A tyrosine sat in a surface loop of Rcp1, a bacterial response regulator, beside a strand with two consecutive isoleucines and a helix rich in charged side chains. Our nanobody was modelled across this site, mainly through its long CDR3. Every structure here was computed, and every binding outcome is a prediction drawn from those models, with nothing measured.

The target: MSDESNPPKVILLVEDSKADSRLVQEVLKTSTIDHELIILRDGLAAMAFLQQQGEYENSPRPNLILLDLNLPKKDGREVLAEIKQNPDLKRIPVVVLTTSHNEDDVIASYELHVNCYLTKSRNLKDLFKMVQGIESFWLETVTLPAA

The starting nanobody, our first lead: QVQLVESGGGLVQAGGSLRLSCAVSGRTFSNFAMGWFRQAPGKEREFVAGINPLGTNTYVADSAKGRFTISRDNAKNSVYLQMDSLKPEDTALYYCAAEEVVLKNTIILGDGWEYWGQGTQVTVSS

A model of the two together, with the target as the first chain:
Amino acid sequence: MSDESNPPKVILLVEDSKADSRLVQEVLKTSTIDHELIILRDGLAAMAFLQQQGEYENSPRPNLILLDLNLPKKDGREVLAEIKQNPDLKRIPVVVLTTSHNEDDVIASYELHVNCYLTKSRNLKDLFKMVQGIESFWLETVTLPAA
Amino acid sequence: QVQLVESGGGLVQAGGSLRLSCAVSGRTFSNFAMGWFRQAPGKEREFVAGINPLGTNTYVADSAKGRFTISRDNAKNSVYLQMDSLKPEDTALYYCAAEEVVLKNTIILGDGWEYWGQGTQVTVSS
């Protein structure tokens, strides 16, 4: 039986672009799903948060991770690998949202069992629609694992 | 232009309390996620606490949990850090940080904040 504590869904966004993080926020403003957004701007902080290390020892576990591959301090490709190789973290859905069109990045990400890989559109209107698709599918439609 | 001015630091004995304040000017304060950081000599700056624009959700780093409380007063354009049961290891330069957000339930953690204050010194003697 699932935990029925009824807390808001925790979304972790790992993204160093303030413009892209603002766009994600704009989409989430219209969501009917109760949620909390946590933003981290580098991969090192992301792993410390997820592993509950240091000042993050009692951090909440996210229900969904939105991850850019191009991150300072620790690359998002490394973050994805560490998440999916960790038995305590691998169940958390990871949606990659990144500018990389590199076919090797797509293949490597799915070999690491990414749940979804989205290449950011250069067109702002289409990027907004893409993020709306993330919200409607992952927050409204998908049954997310309990944290 | 956004300006953050910390105050309330000082010298206090172990076990004592201090309340830090950060006054924010230049833009609408209610649109800002706020955070407190600290940096001890020879150490990396570390996150202490964060609060969403509405003040309805907070996060306090484990080293300060149960002892420190972040709060905000949007009418006074200020964020506060109440520090109780202070220990010598809390000695540090304390910084206020701010990030303008559009989703008011957003908490920002880690580095990369838009605006920073100059810091206020907290010294805890044994």

Numbering runs sequentially along each chain, without an antibody scheme. Edited residues belong to the nanobody, and the partners they touch belong to Rcp1.

We began in CDR3 with T106→S/L109→D. T106 rested on the target's L37 and I39, while L109 nestled against I38, F49 and Y56 and paired its backbone with I39. The predicted effect was strongly negative, and no reliable complex emerged. Putting a charge among hydrophobic residues was a plausible cause, though the edits were not separated.

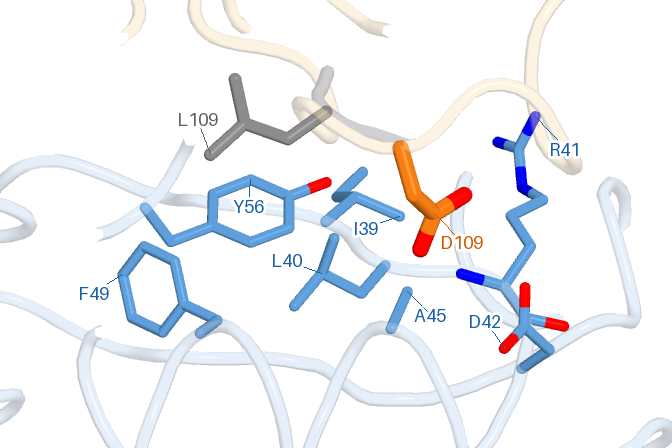
L109→D laid onto the earlier pose near I39, F49 and Y56, with old side chains gray, new ones orange and target residues blue. These views use one predicted model apiece and draw its polar contacts as dashes; only those that persist from model to model count as bonds in the text.

Step two, L109→F, put a ring against that same I38, F49 and Y56 patch. It was expected to reduce affinity sharply. The model found no convincing placement, suggesting that the patch needed leucine's size and shape as well as its hydrophobicity.

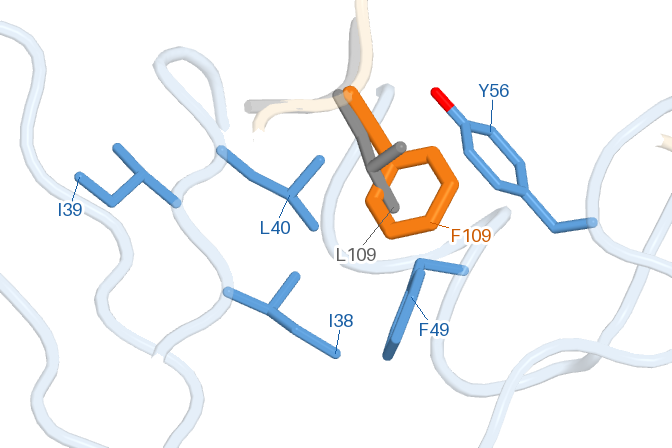
L109→F beside I38, F49 and Y56.

Next came Y59→G/D111→E. Y59, in CDR2, lay on the target's Y56, S59 and P60, and D111, in CDR3, formed a salt bridge with K73. The calculation disfavored the pair. Glycine held no steady contact and the longer glutamate only grazed R41 and K73, so either loss could have mattered.

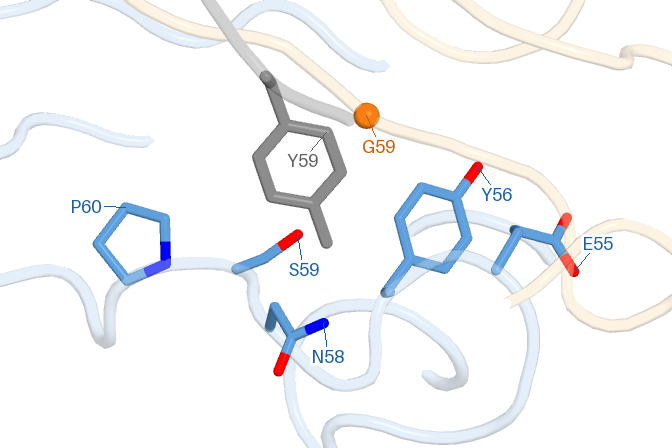
Y59→G near the target's Y56, S59 and P60.

Step four was Y59→M/E99→Y/L103→V. Besides the tyrosine on the target loop, it replaced two CDR3 residues: E99, salt-bridged to K18 and R41, and L103, lying against Q25, L28, K29 and L37. The predicted effect was heavily negative. With three contact points altered and no trustworthy pose, blame could not be assigned.

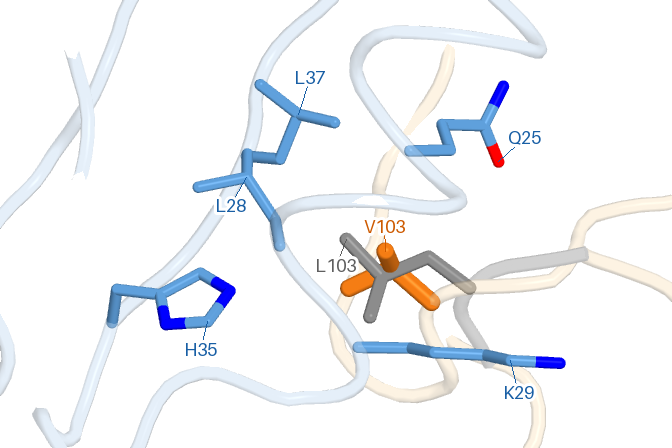
L103→V among Q25, L28, K29 and L37.

I108→V/D111→G shortened the CDR3 residues touching I39 and K73, respectively. This was expected to reduce affinity. Valine scarcely reached I39, the K73 salt bridge vanished, and the nanobody's G112 lost its backbone hydrogen bond to R41. The smaller residues probably left this stretch loosely held.

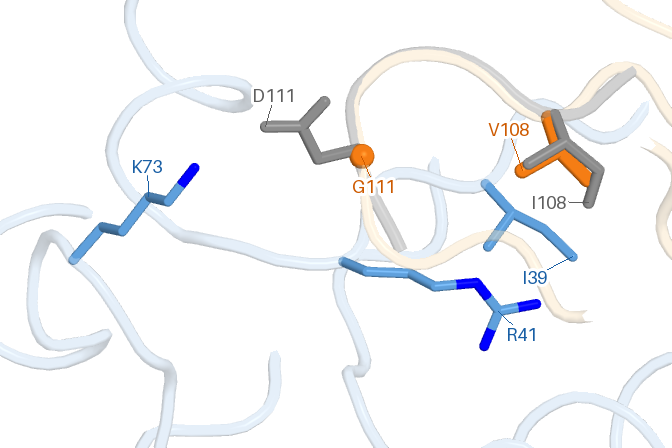
I108→V/D111→G with I39, R41 and K73.

In step six, E99→D/L103→P changed the partner of K18 and R41 along with the leucine whose backbone bonded to Q25. The calculation strongly disfavored it and gave no dependable pose. Aspartate has less reach, and proline lacks an amide hydrogen and constrains the backbone; either might have disrupted the loop.

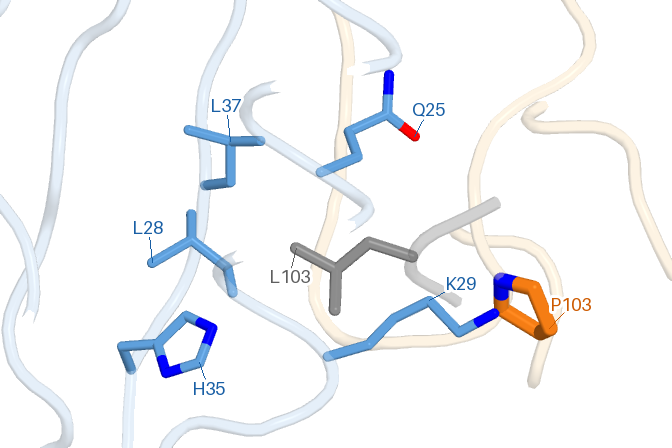
L103→P laid onto the earlier pose near Q25, L28 and K29.

Then Y59→Q alone replaced the ring lying on the target's Y56, S59 and P60. The predicted effect was negative. Glutamine merely brushed S59 and P60, and the nanobody's D111 lost its bridge to K73. A broad aromatic face seemed to suit this loop better than a flexible polar chain.

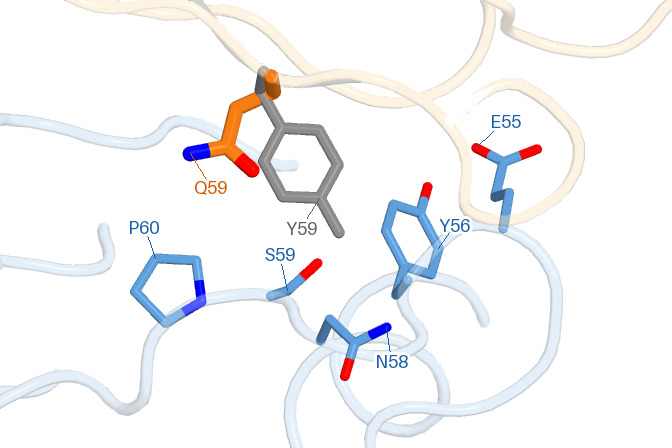
Y59→Q facing the target's Y56, S59 and P60.

Step eight, V101→H/E114→Y, put rings in CDR3 where valine had touched Q25 and glutamate had touched K18. It was expected to reduce affinity greatly. No credible complex remained to show why, although crowding against the helix was possible.

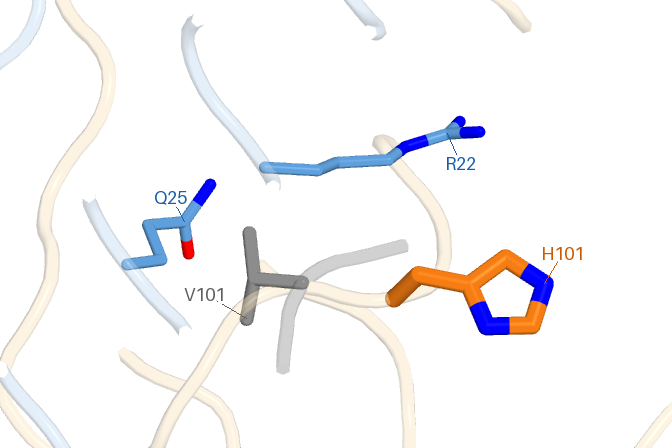
V101→H next to R22 and Q25.

L103→Q/N105→W followed, changing the leucine against Q25, L28, K29 and L37 and the CDR3 asparagine bonded to the backbone of H35. The calculation disfavored it. Glutamine touched K29 and hydrogen-bonded to H35 but gave up the other partners, while tryptophan hardly engaged H35 or L37. The new bond apparently did not repay those losses.

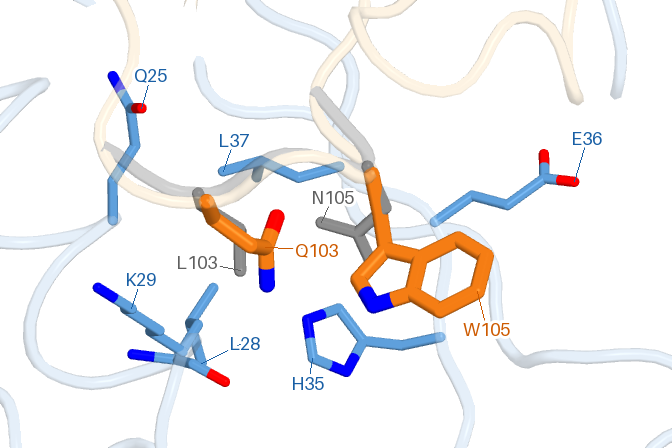
L103→Q/N105→W around K29, H35 and L37.

Step ten, V102→R, changed a CDR3 valine lying along the helix on R22, Q25, E26 and K29. The predicted effect was essentially neutral, and the original lead stayed. Arginine formed a salt bridge with E26 but also approached the positive R22, so attraction and repulsion may have cancelled.

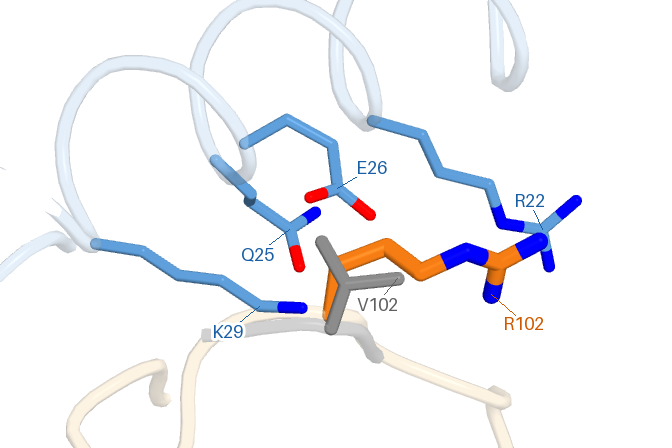
V102→R with R22, Q25, E26 and K29.

V102→W/L103→E replaced that valine together with the neighboring leucine on Q25, L28, K29 and L37. The pair was expected to enhance affinity and became the current lead. Tryptophan covered R22, Q25 and E26. Glutamate kept Q25, L28 and K29 and hydrogen-bonded to H35, while the nanobody's N105 traded its H35 bond for backbone pairing with L37. A broad uncharged ring and an acid near lysine plausibly suited the helix, though neither was tested alone.

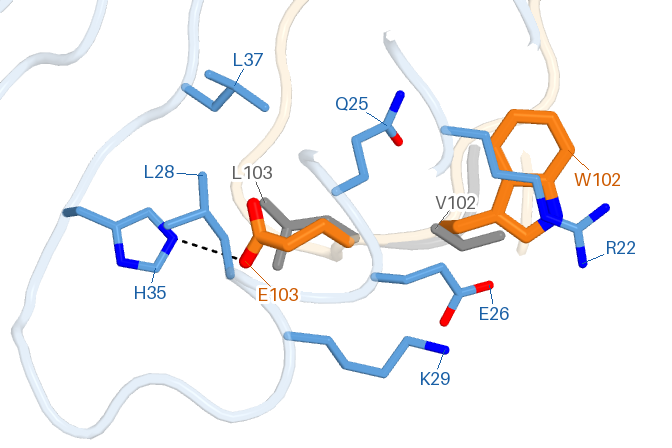
V102→W/L103→E along R22, Q25, E26, K29 and H35.

On that background, N105→M/T106→E altered the residue now paired with L37 and the threonine resting on L37 and I39. The predicted effect was severely negative, with no well-defined pose. A carboxylate against those hydrophobic side chains was one possible cause.

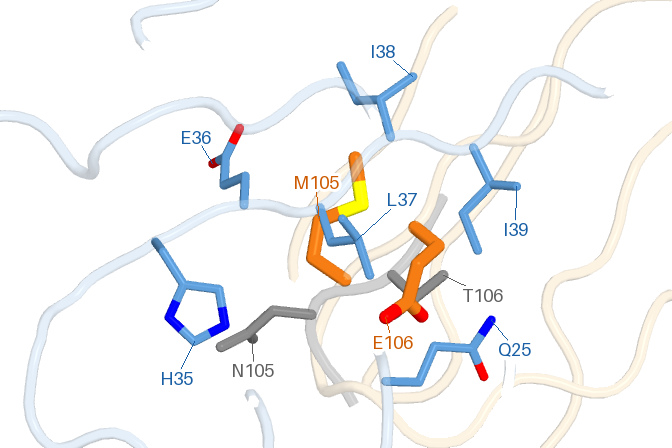
N105→M/T106→E beside H35, L37 and I39.

Step thirteen was I107→L, at a CDR3 residue that held L37 and I39 through backbone hydrogen bonds. The calculation favored it, and it joined the current lead. Leucine preserved those bonds and added packing against I38. Moving the side-chain branch outward probably improved the fit over the strand.

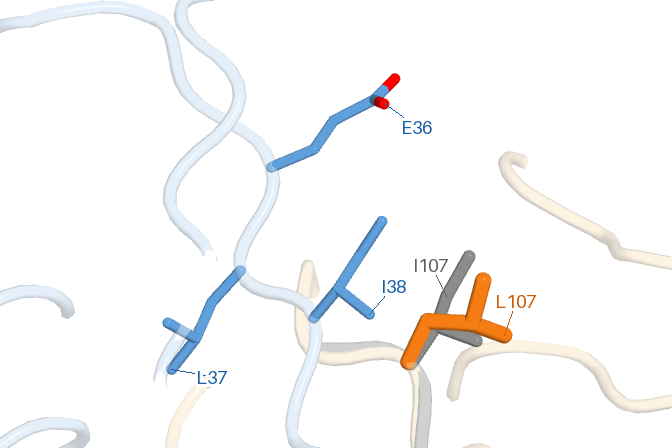
I107→L near E36, L37 and I38.

Next was N31→D/N57→G/Y59→F. N31, in CDR1, had no stable partner, and N57, in CDR2, hydrogen-bonded to E36. Y59 by now touched the target's Y56, N58 and S59 and bonded to the backbone of E55 and S59. The predicted effect was positive, and all three edits were carried forward. Aspartate made no steady contact, glycine barely met E36, and phenylalanine kept the packing on Y56 and S59. With hydrogen bonds lost, the contacts did not explain the gain.

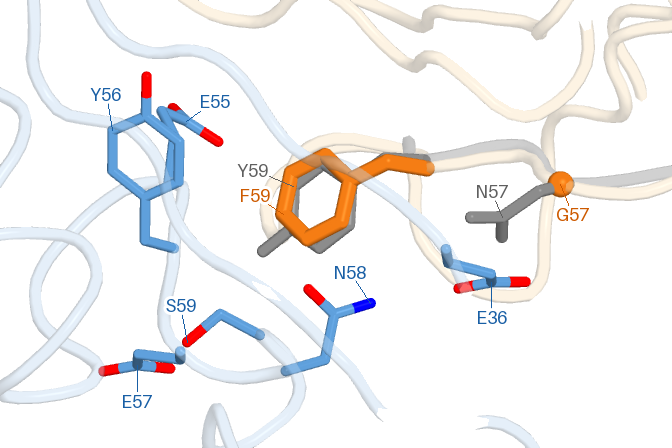
N57→G/Y59→F with the target's E36, Y56 and S59.

T56→S trimmed a CDR2 residue with no lasting target contact. Predicted affinity was about unchanged, and the current lead kept threonine. Serine also found no partner, presumably because the position lay outside the interface.

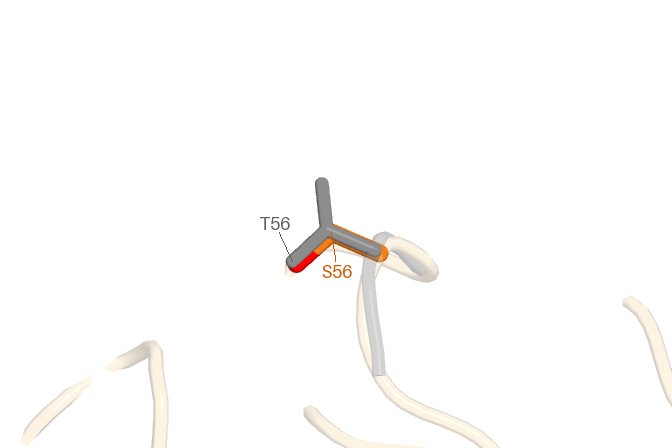
T56→S, with no target residue close enough to draw.

Step sixteen applied L109→D alone to the leucine against I38, F49 and Y56. The calculation disfavored it by a wide margin and could not settle on a pose. Aspartate was thus damaging by itself, probably because burying a charge in this patch is costly.

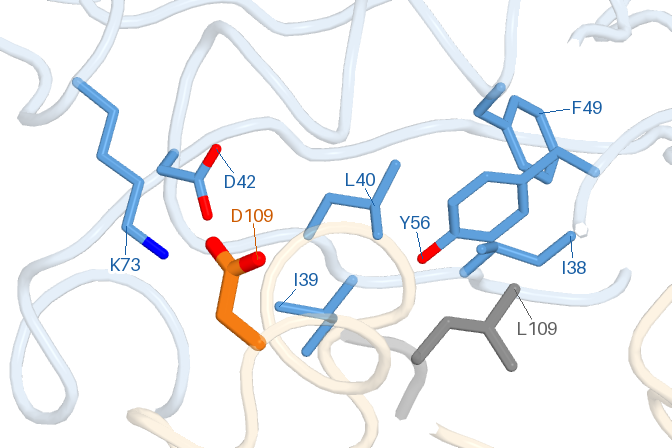
L109→D laid onto the earlier pose near I38, F49 and Y56.

E103→N/I108→W changed the glutamate on Q25, L28, K29 and H35 and the isoleucine on I39. It was expected to reduce affinity, so the current lead stood. Asparagine kept the H35 bond but lost K29. Tryptophan spread over K18, I39 and R41, and R41 switched its salt bridge from the nanobody's E99 to D111. The shorter, neutral asparagine or that rearrangement may have outweighed the added packing.

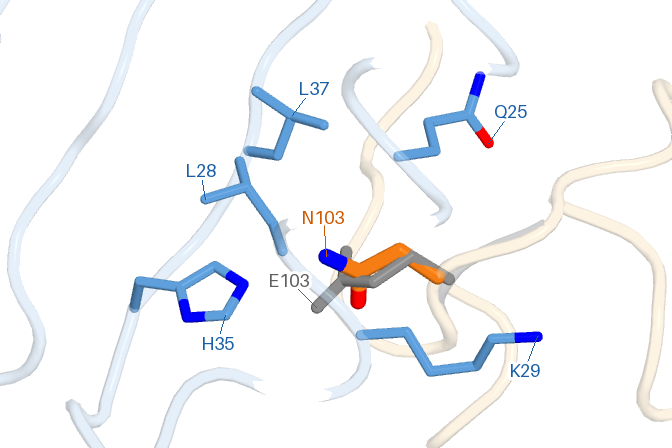
E103→N among Q25, L28, K29 and H35.

The best design overall came from step fourteen and carried N31→D/N57→G/Y59→F/V102→W/L103→E/I107→L. The calculation favored it greatly over the start and modelled its interface with confidence.

Its sequence: QVQLVESGGGLVQAGGSLRLSCAVSGRTFSDFAMGWFRQAPGKEREFVAGINPLGTGTFVADSAKGRFTISRDNAKNSVYLQMDSLKPEDTALYYCAAEEVWEKNTLILGDGWEYWGQGTQVTVSS

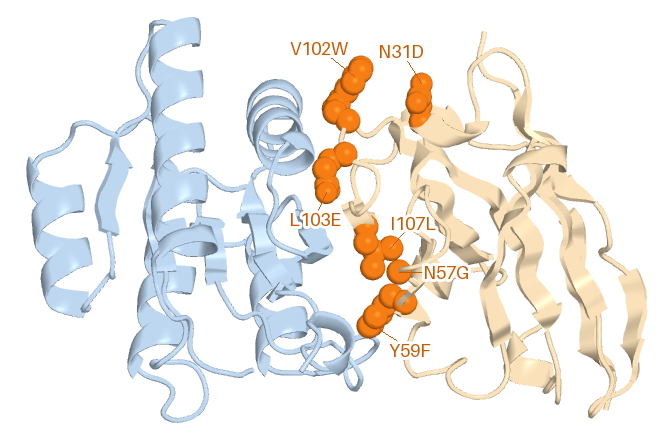
The final complex, with Rcp1 pale blue, the nanobody pale orange and side chains differing from the start as orange spheres.

So what did Rcp1 want? The predictions favored a CDR3 running along the target strand, with the backbones of nanobody residues 105, 107 and 109 paired to L37 and I39. Leucine at 107 covered I38, and leucine at 109 fitted I38, F49 and Y56, with T106 and I108 resting on I39. At the helix they favored tryptophan at 102 together with glutamate at 103. The best design also kept the acids E99, facing K18 and R41, and D111, facing K73, and an aromatic ring at CDR2 position 59 against the target's Y56 loop.

The clearest things to avoid in these predictions were aspartate or phenylalanine at 109 and glutamine at 59. Shrinking 108 and 111, replacing E99, putting proline at 103 or an acid at 106, and adding rings at 101 and 114 were disfavored only in combinations, so those warnings were less certain.